# Single-residue changes in a nanobody modelled against a bacterial GIY-YIG domain-containing protein

Target, a bacterial GIY-YIG domain-containing protein: MARGGYTYIMTNKAHGVLYIGVTANLAARVLQHRNGTGSTFCKRYGLTCLVLVEPHDDMTLAIARKKALKVWKREWKIRLIEGSNPDWRDLSDLIA

Starting nanobody (the binder), numbered sequentially along the chain: EVQLVESGGGLVQAGGSLRLSCVASGITLSTYGTAWYRQPPGNERDWVATIDKSLTFYADSVKGRFTVSRDNAKNTLYLQMNSLEPEDTATYYCWDIPNNIWGQGTLVTVSS

Folding the sequences together gives this model.
């Protein structure tokens, strides 16, 4: 079992509403978002698509990454997503 | 006029080291979100490392072996690559995300 954390981004569609999250258990957390039990924000806007995943050595680093991304302009976050996921594919099928 | 230029690539034996440079001209290299990506032959582009102000982040495949840094006085992003493996063979690109500028790439070939 890997020790660490994940910084991730959920959305509802390409160039849609973005939610930046951090978790130690990505598969469980993404399922919570898809079921509407993860966050009120994600439930309200239907943010069920996982479009960016960054593994980190520990939760402190994952949290630092989330904080850094929160001060980025929206267009920079979109570029980051498209740098690794140009088609805005739902990456939840690729996680265990 | 505005460009990022990578250098420092070449042929190296496994276990060796290289330092890549990415020099920005025509603009000041962004202090937020500047990164290294690589494209192995016949494969898609992969993220390698990011520097965002004082924070550095690395792909699992390079952690402990690669170090990203920035020298603001020289307007340059660096990637120090140690303990190179054949799987590190790729064209390496730097990317200034806030300015949306990519470099032309520098080829790194690691022979066994």
């Amino acid at each position: 079992m890997a020790r660490g954390g994940y910084t991730y981004i959920m959305t509802n569609k390409a160039h849609g509403v973005l939610y930046i999250g951090v978790t130690a258990n990505l598969a469980a957390r993404v399922l919570q978002h898809r079921n509407g039990t993860g966050s009120t924000f994600c439930k309200r806007y239907g943010l069920t698509c996982l479009v960016l995943v960054e593994p980190h050595d520990d939760m402190t680093l994952a949290i630092a990454r989330k904080k850094a991304l929160k001060v980025w302009k929206r267009e920079w976050k979109i570029r980051l997503i498209e740098g690794s996921n140009p088609d805005w594919r739902d990456l939840s099928d690729l996680i265990a | 006029e505005v460009q990022l230029v990578e250098s420092g690539g070449g042929l190296v034996q496994a276990g060796g080291s290289l330092r890549l440079s990415c020099v920005a001209s025509g603009i000041t290299l962004s202090t937020y979100g500047t990164a290294w990506y690589r494209q192995p032959p016949g494969n898609e582009r992969d993220w390698v490392a990011t520097i965002d102000k004082s924070l550095t982040f690395y792909a699992d495949s390079v952690k402990g072996r690669f170090t990203v840094s920035r020298d603001n006085a020289k307007n340059t992003l660096y990637l120090q690559m140690n303990s190179l493996e054949p799987e590190d063979t790729a064209t390496y690109y730097c990317w200034d995300i806030p300015n949306n500028i990519w470099g032309q790439g520098t080829l790194v070939t690691v022979s066994s």

All structures and outcomes below come from computational prediction rather than measurement, and real binding may differ.

## Trial 1: Y32P

Y32P, in CDR1, scores above the starting design and becomes the incumbent. Proline packs against target W76, as the tyrosine did. Elsewhere, binder D52 loses its salt bridge to target R65 and its packing against target W72. The contacts do not explain the improvement, although proline may help by stiffening the loop.

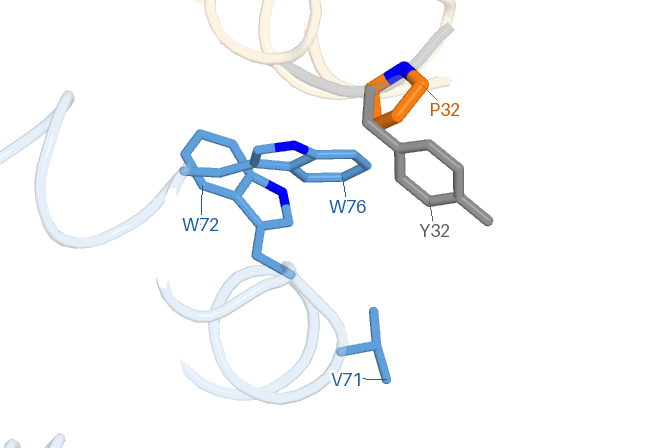
Y32P beside target V71, W72 and W76, with the old side chain in gray, the new one in orange and target residues in blue. Only one of the repeated predictions is pictured each time, with dashes for its possible hydrogen bonds; the text follows the consensus of the predictions, so the two can differ.

## Trial 2: F57Y

In CDR2, F57Y leaves predicted affinity essentially unchanged, and the incumbent keeps F57. The phenylalanine rests against target H56, L61 and R65, whereas tyrosine retains H56 and R65 but loses L61. The salt bridge between binder D52 and target R65 returns. These differences may offset one another, and the added hydroxyl offers no evident advantage.

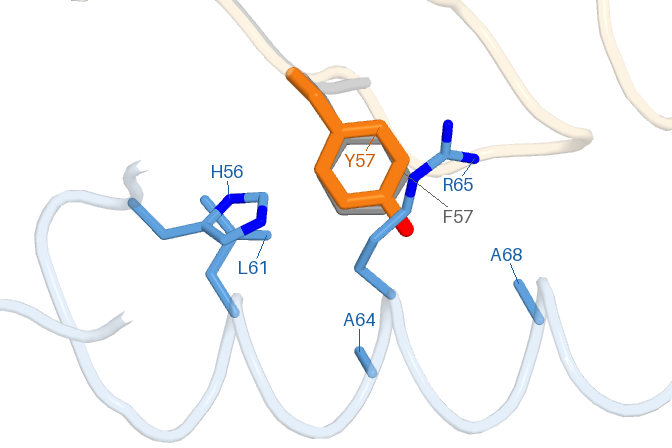
F57Y with target H56, L61, A64, R65 and A68.

## Trial 3: D52N

The CDR2 change D52N brings a large predicted loss. In the incumbent, the aspartate accepts a hydrogen bond from target W72, while the variant cannot be placed on the target with confidence. Asparagine has nearly the same shape but is neutral. This suggests that the negative charge matters near target R65, even though the incumbent shows no salt bridge there.

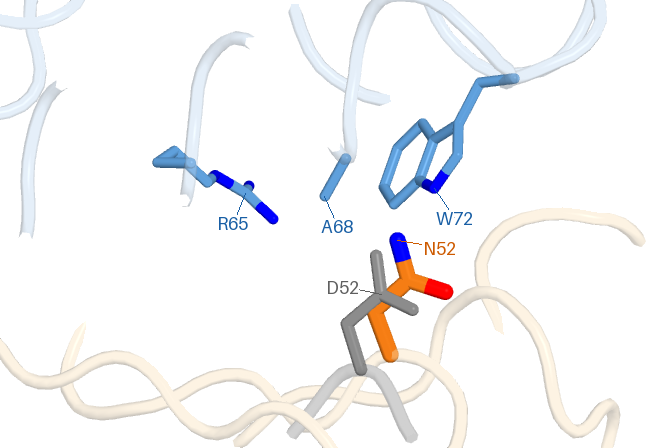
D52N with target R65, A68 and W72.

## Trial 4: N100E

With N100E, in CDR3, predicted affinity decreases sharply. The asparagine lies against target R79, and glutamate might seem a natural partner for that arginine, but no reliable binding pose emerges. The position may need a short polar side chain more than a complementary charge.

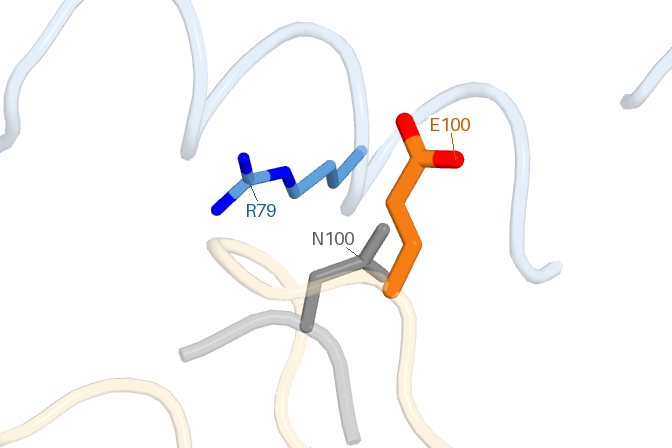
N100E laid onto the incumbent's pose, beside target R79.

## Trial 5: D52L

D52L scores far below the incumbent. Leucine cannot reproduce the aspartate's hydrogen bond to target W72, and the modelled complex becomes uncertain. As with asparagine, the charge is gone, and a hydrophobic side chain apparently does not make up for it.

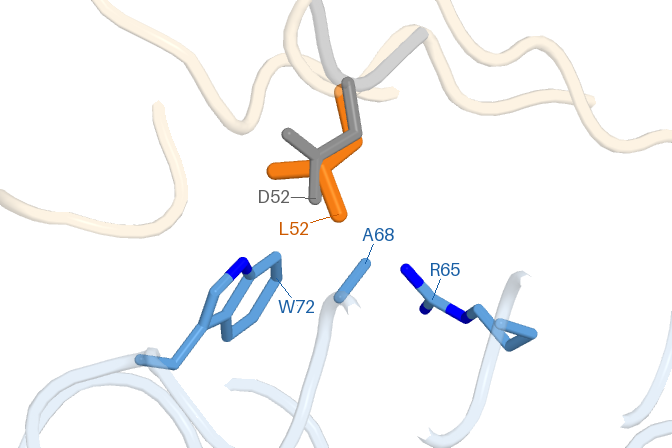
D52L superimposed on the incumbent's pose, with target R65, A68 and W72.

## Trial 6: P98E

A large predicted loss follows P98E in CDR3. The proline sits against target W76, and its backbone forms a hydrogen bond with target R79. The glutamate variant has no dependable pose. Proline probably holds the loop in a shape suited to both contacts, which a flexible, charged residue would do less well.

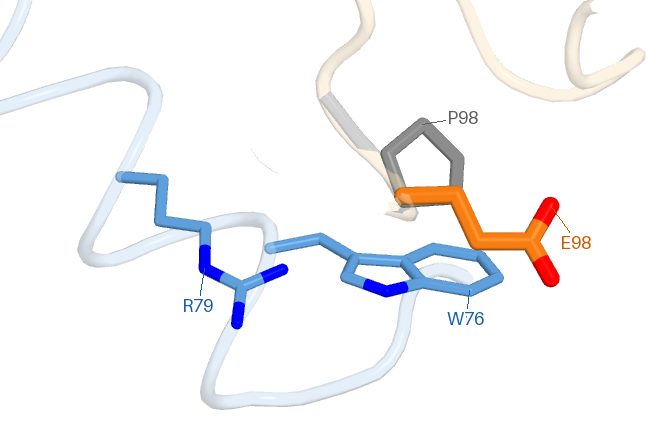
P98E with target W76 and R79.

## Trial 7: I97V

Predicted affinity decreases with I97V, also in CDR3. Isoleucine packs against target W72, W76 and R79 and makes a backbone hydrogen bond to R79. Valine, shorter by a carbon, preserves that bond and the contacts with the tryptophans but no longer packs against R79. The extra reach of isoleucine seems to fill this site more completely.

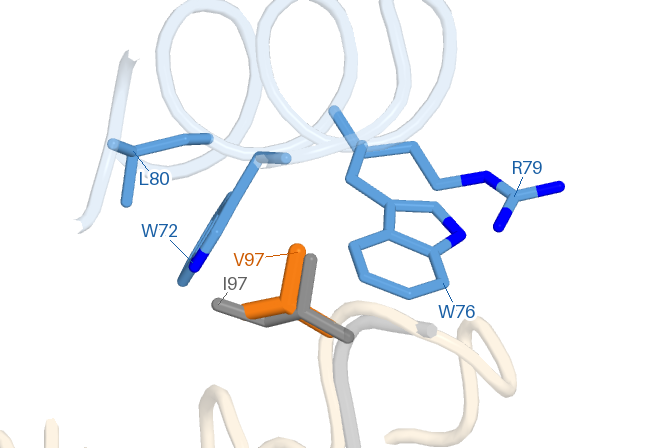
I97V with target W72, W76, R79 and L80.

## Trial 8: P98Y

P98Y scores well below the incumbent, a large predicted loss. Although tyrosine could in principle stack on target W76 where the proline rests, the variant finds no convincing placement. Together with P98E, this points to a need for proline's compact ring and restricted backbone.

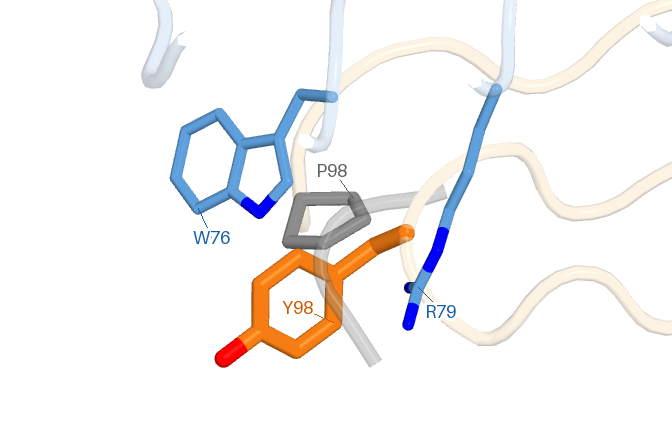
P98Y beside target W76 and R79.

## Trial 9: I97T

I97T causes a steep decrease in predicted affinity. Isoleucine's contacts with target W72, W76 and R79 give way to an unresolved binding mode. Threonine resembles valine in shape but has a hydroxyl in place of a methyl group. Since valine retains a pose, the site probably tolerates polarity less well than a small reduction in size.

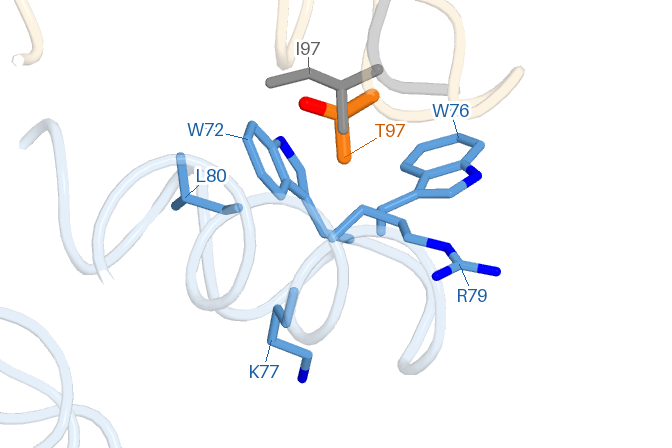
I97T with target W72, W76, K77, R79 and L80.

## Trial 10: I97E

The I97E variant scores far below the incumbent, and its position on the target is uncertain. Glutamate would put a charge where isoleucine lies against target W72 and W76. Any attraction to target R79 seems insufficient to repay the cost of burying a carboxylate there, so I97 stays.

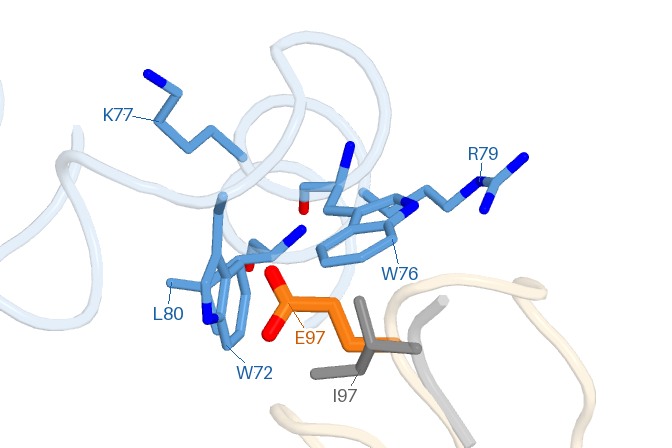
I97E laid onto the incumbent's pose, with target W72, W76, K77, R79 and L80.

## Trial 11: N100L

For N100L, the outcome is a large predicted loss. Leucine is close in size to the asparagine that contacts target R79, yet it yields no trustworthy complex. Since glutamate also scores poorly, the short, neutral amide may be what suits this position, perhaps by supporting the CDR3 turn. The packing contact alone does not account for such sensitivity.

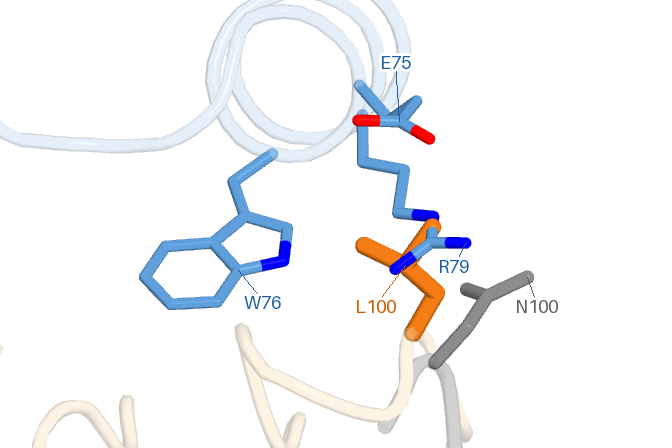
N100L superimposed on the incumbent's pose, near target E75, W76 and R79.

## Trial 12: P98N

Predicted affinity decreases greatly with P98N. Without a credible pose, neither the packing on target W76 nor the backbone bond to target R79 can be confirmed. Charged, aromatic and small polar replacements all fare badly, which strengthens the inference that proline's geometry is what matters.

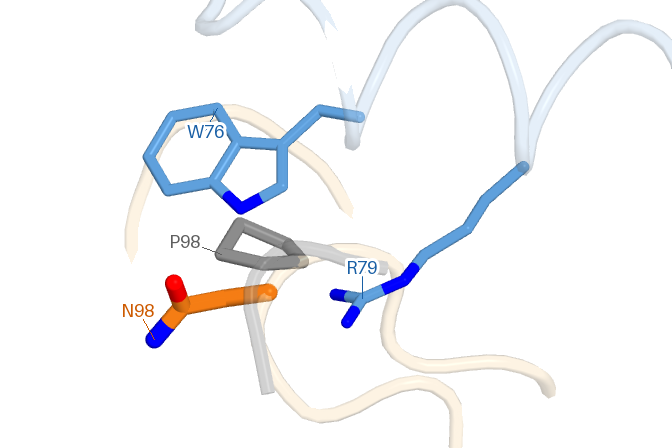
P98N with target W76 and R79.

## Trial 13: G33L

G33L, in CDR1, scores far below the incumbent. The glycine only grazes target W72, and introducing leucine leaves the binding mode undetermined. A marginal contact need not mean spare room: a side chain here may crowd W72 or disturb the backbone next to binder P32.

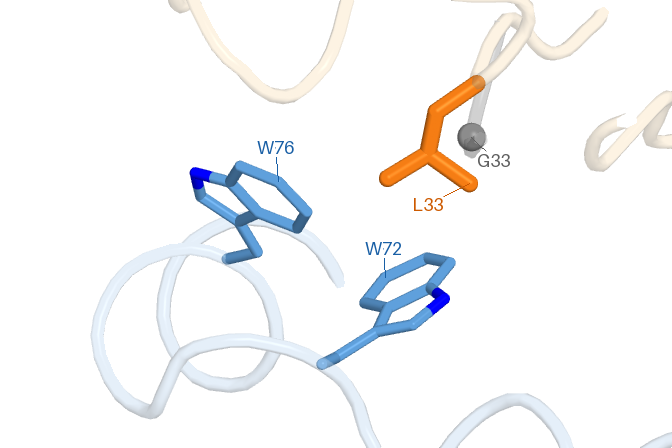
G33L beside target W72 and W76.

## Trial 14: F57V

F57V gives a large predicted gain and joins Y32P in the new incumbent. Phenylalanine contacts target H56, L61 and R65. Valine gives up L61, keeps H56 and R65, and adds target E54 and P55 on the same strand as H56.

The effects extend across the interface. In the binder framework, Y37 gains a hydrogen bond to target S84, and W47 comes to rest on target P55. Binder D52 recovers its salt bridge to target R65. Binder D60 no longer lies close to the like charge of target D57, while binder K63 stops packing against that aspartate and binder W95 loses contact with target L80.

The smaller side chain plausibly lets the framework settle against the target in a way that an aromatic ring prevents. The restored salt bridge is unlikely to be the whole explanation, because it also appears with F57Y.

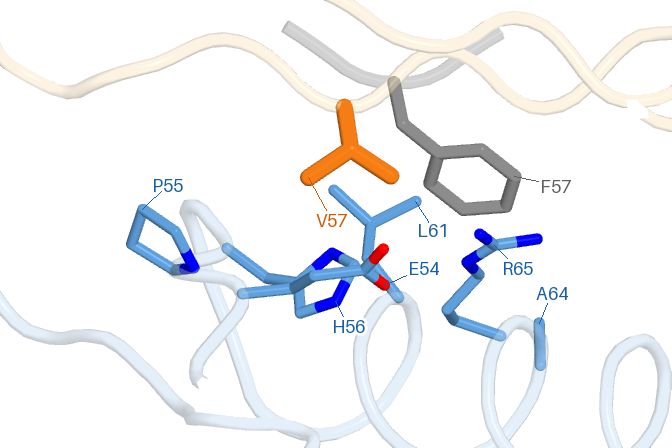
F57V with target E54, P55, H56, L61, A64 and R65.

## Trial 15: G33R

G33R produces a large predicted loss relative to the new incumbent. Arginine might be expected to extend glycine's faint contact with target W72 into a cation–π interaction, but the variant cannot be positioned reliably. Leucine and arginine differ in chemistry yet fare alike, suggesting a lack of space or a need for glycine's backbone freedom.

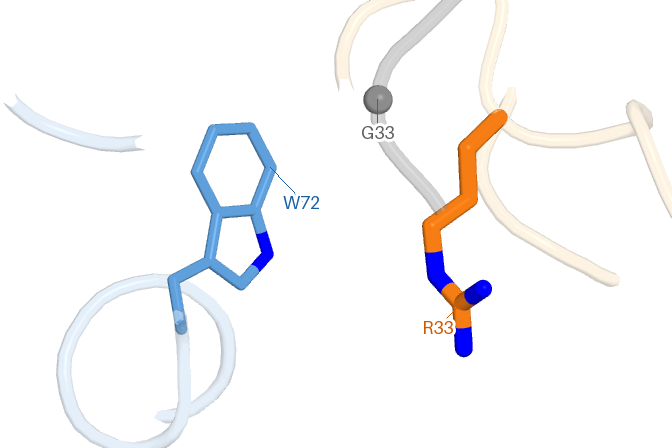
G33R beside target W72.

## Trial 16: L55I

L55I, in CDR2, scores about level with the incumbent, so L55 is retained. Both isomers pack against target A64. Isoleucine also reaches target R65, but binder V57 loses its own contact with that arginine. One contact appears simply to replace another, and either aliphatic shape seems acceptable.

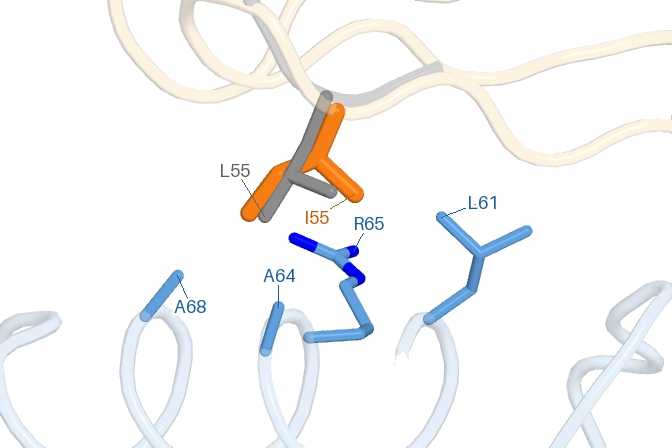
L55I with target L61, A64, R65 and A68.

## Trial 17: P32T

Predicted affinity decreases steeply with P32T. Proline packs against target W76, whereas the threonine variant has no well-defined pose. Tyrosine also supports this contact in the starting design, so proline's rigidity cannot be strictly required. A ring may offer W76 a better surface than a small polar side chain does.

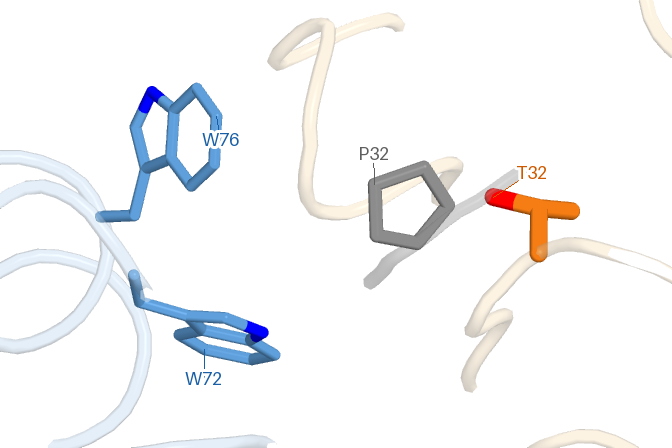
P32T with target W72 and W76.

## Trial 18: T50D

The CDR2 change T50D scores far below the incumbent. Threonine makes only marginal contact with target R65 and L80, while aspartate packs against R65 and forms a salt bridge with it. Binder P32 also gains contact with target W72, and binder K63 hydrogen-bonds to the backbone of target P55.

However, binder D52 loses its own salt bridge to R65, binder Y37 loses its hydrogen bond to target S84, and binder W47 leaves target P55. The new carboxylate seems to compete with D52 for the arginine and to shift the binder, undoing contacts gained with F57V.

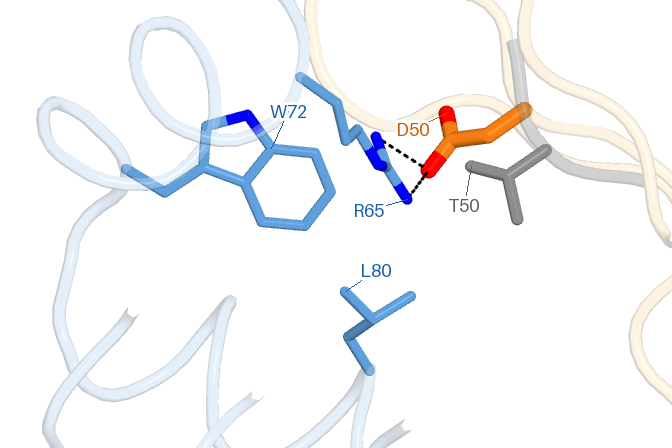
T50D with target R65, W72 and L80.

## Trial 19: D52F

D52F results in a large predicted loss. In the incumbent, the aspartate forms a salt bridge with target R65 and both packs against and hydrogen-bonds to target W72. Phenylalanine can make neither polar interaction, and the modelled complex is unreliable. As with asparagine and leucine, removal of the carboxylate is the likely cause, here perhaps compounded by bulk.

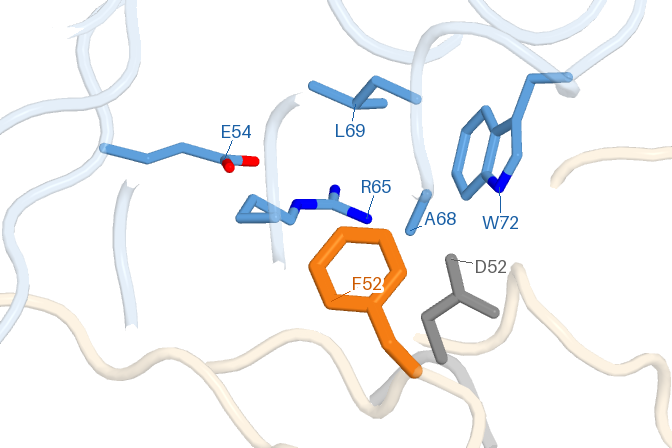
D52F laid onto the incumbent's pose, with target E54, R65, A68, L69 and W72.

## Final design

The best design carries Y32P and F57V. It scores far above the starting nanobody, and its interface is predicted with confidence.

Final sequence: EVQLVESGGGLVQAGGSLRLSCVASGITLSTPGTAWYRQPPGNERDWVATIDKSLTVYADSVKGRFTVSRDNAKNTLYLQMNSLEPEDTATYYCWDIPNNIWGQGTLVTVSS

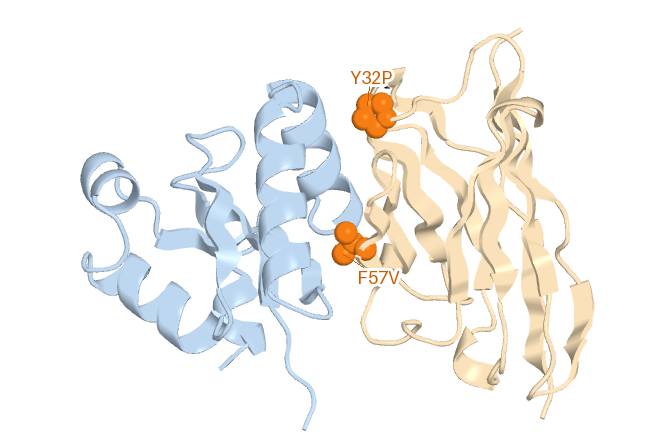
The whole final complex, with the target in pale blue, the binder in pale orange and the side chains that differ from the start as orange spheres.

## What the predictions favor against this target

Target W72, W76 and R79 form the core of the modelled site. Against them, the predictions favor a hydrophobic residue with the reach of isoleucine at binder position 97, proline at 98 and asparagine at 100. The backbones of binder I97 and P98 hydrogen-bond to target R79, and binder W95 packs against target R79 and G83. In CDR1, proline is preferred at 32, facing target W76, with glycine at 33.

In CDR2, the favored residues are aspartate at 52, engaging target R65 and W72, and leucine or isoleucine at 55, against target A64. Position 57 does best with compact valine rather than an aromatic ring. This choice is accompanied by framework contacts from binder Y37 to target S84 and from binder W47 to target P55, while binder K63 keeps a salt bridge with target D57.

The predictions argue against bulk at binder position 33, polarity at 97, removal of the charge at 52 and replacement of P98 or N100. They also discourage adding an acid merely because a target arginine is close: doing so at binder position 50, 97, 98 or 100 gives a large predicted loss, even in the case where a new salt bridge forms.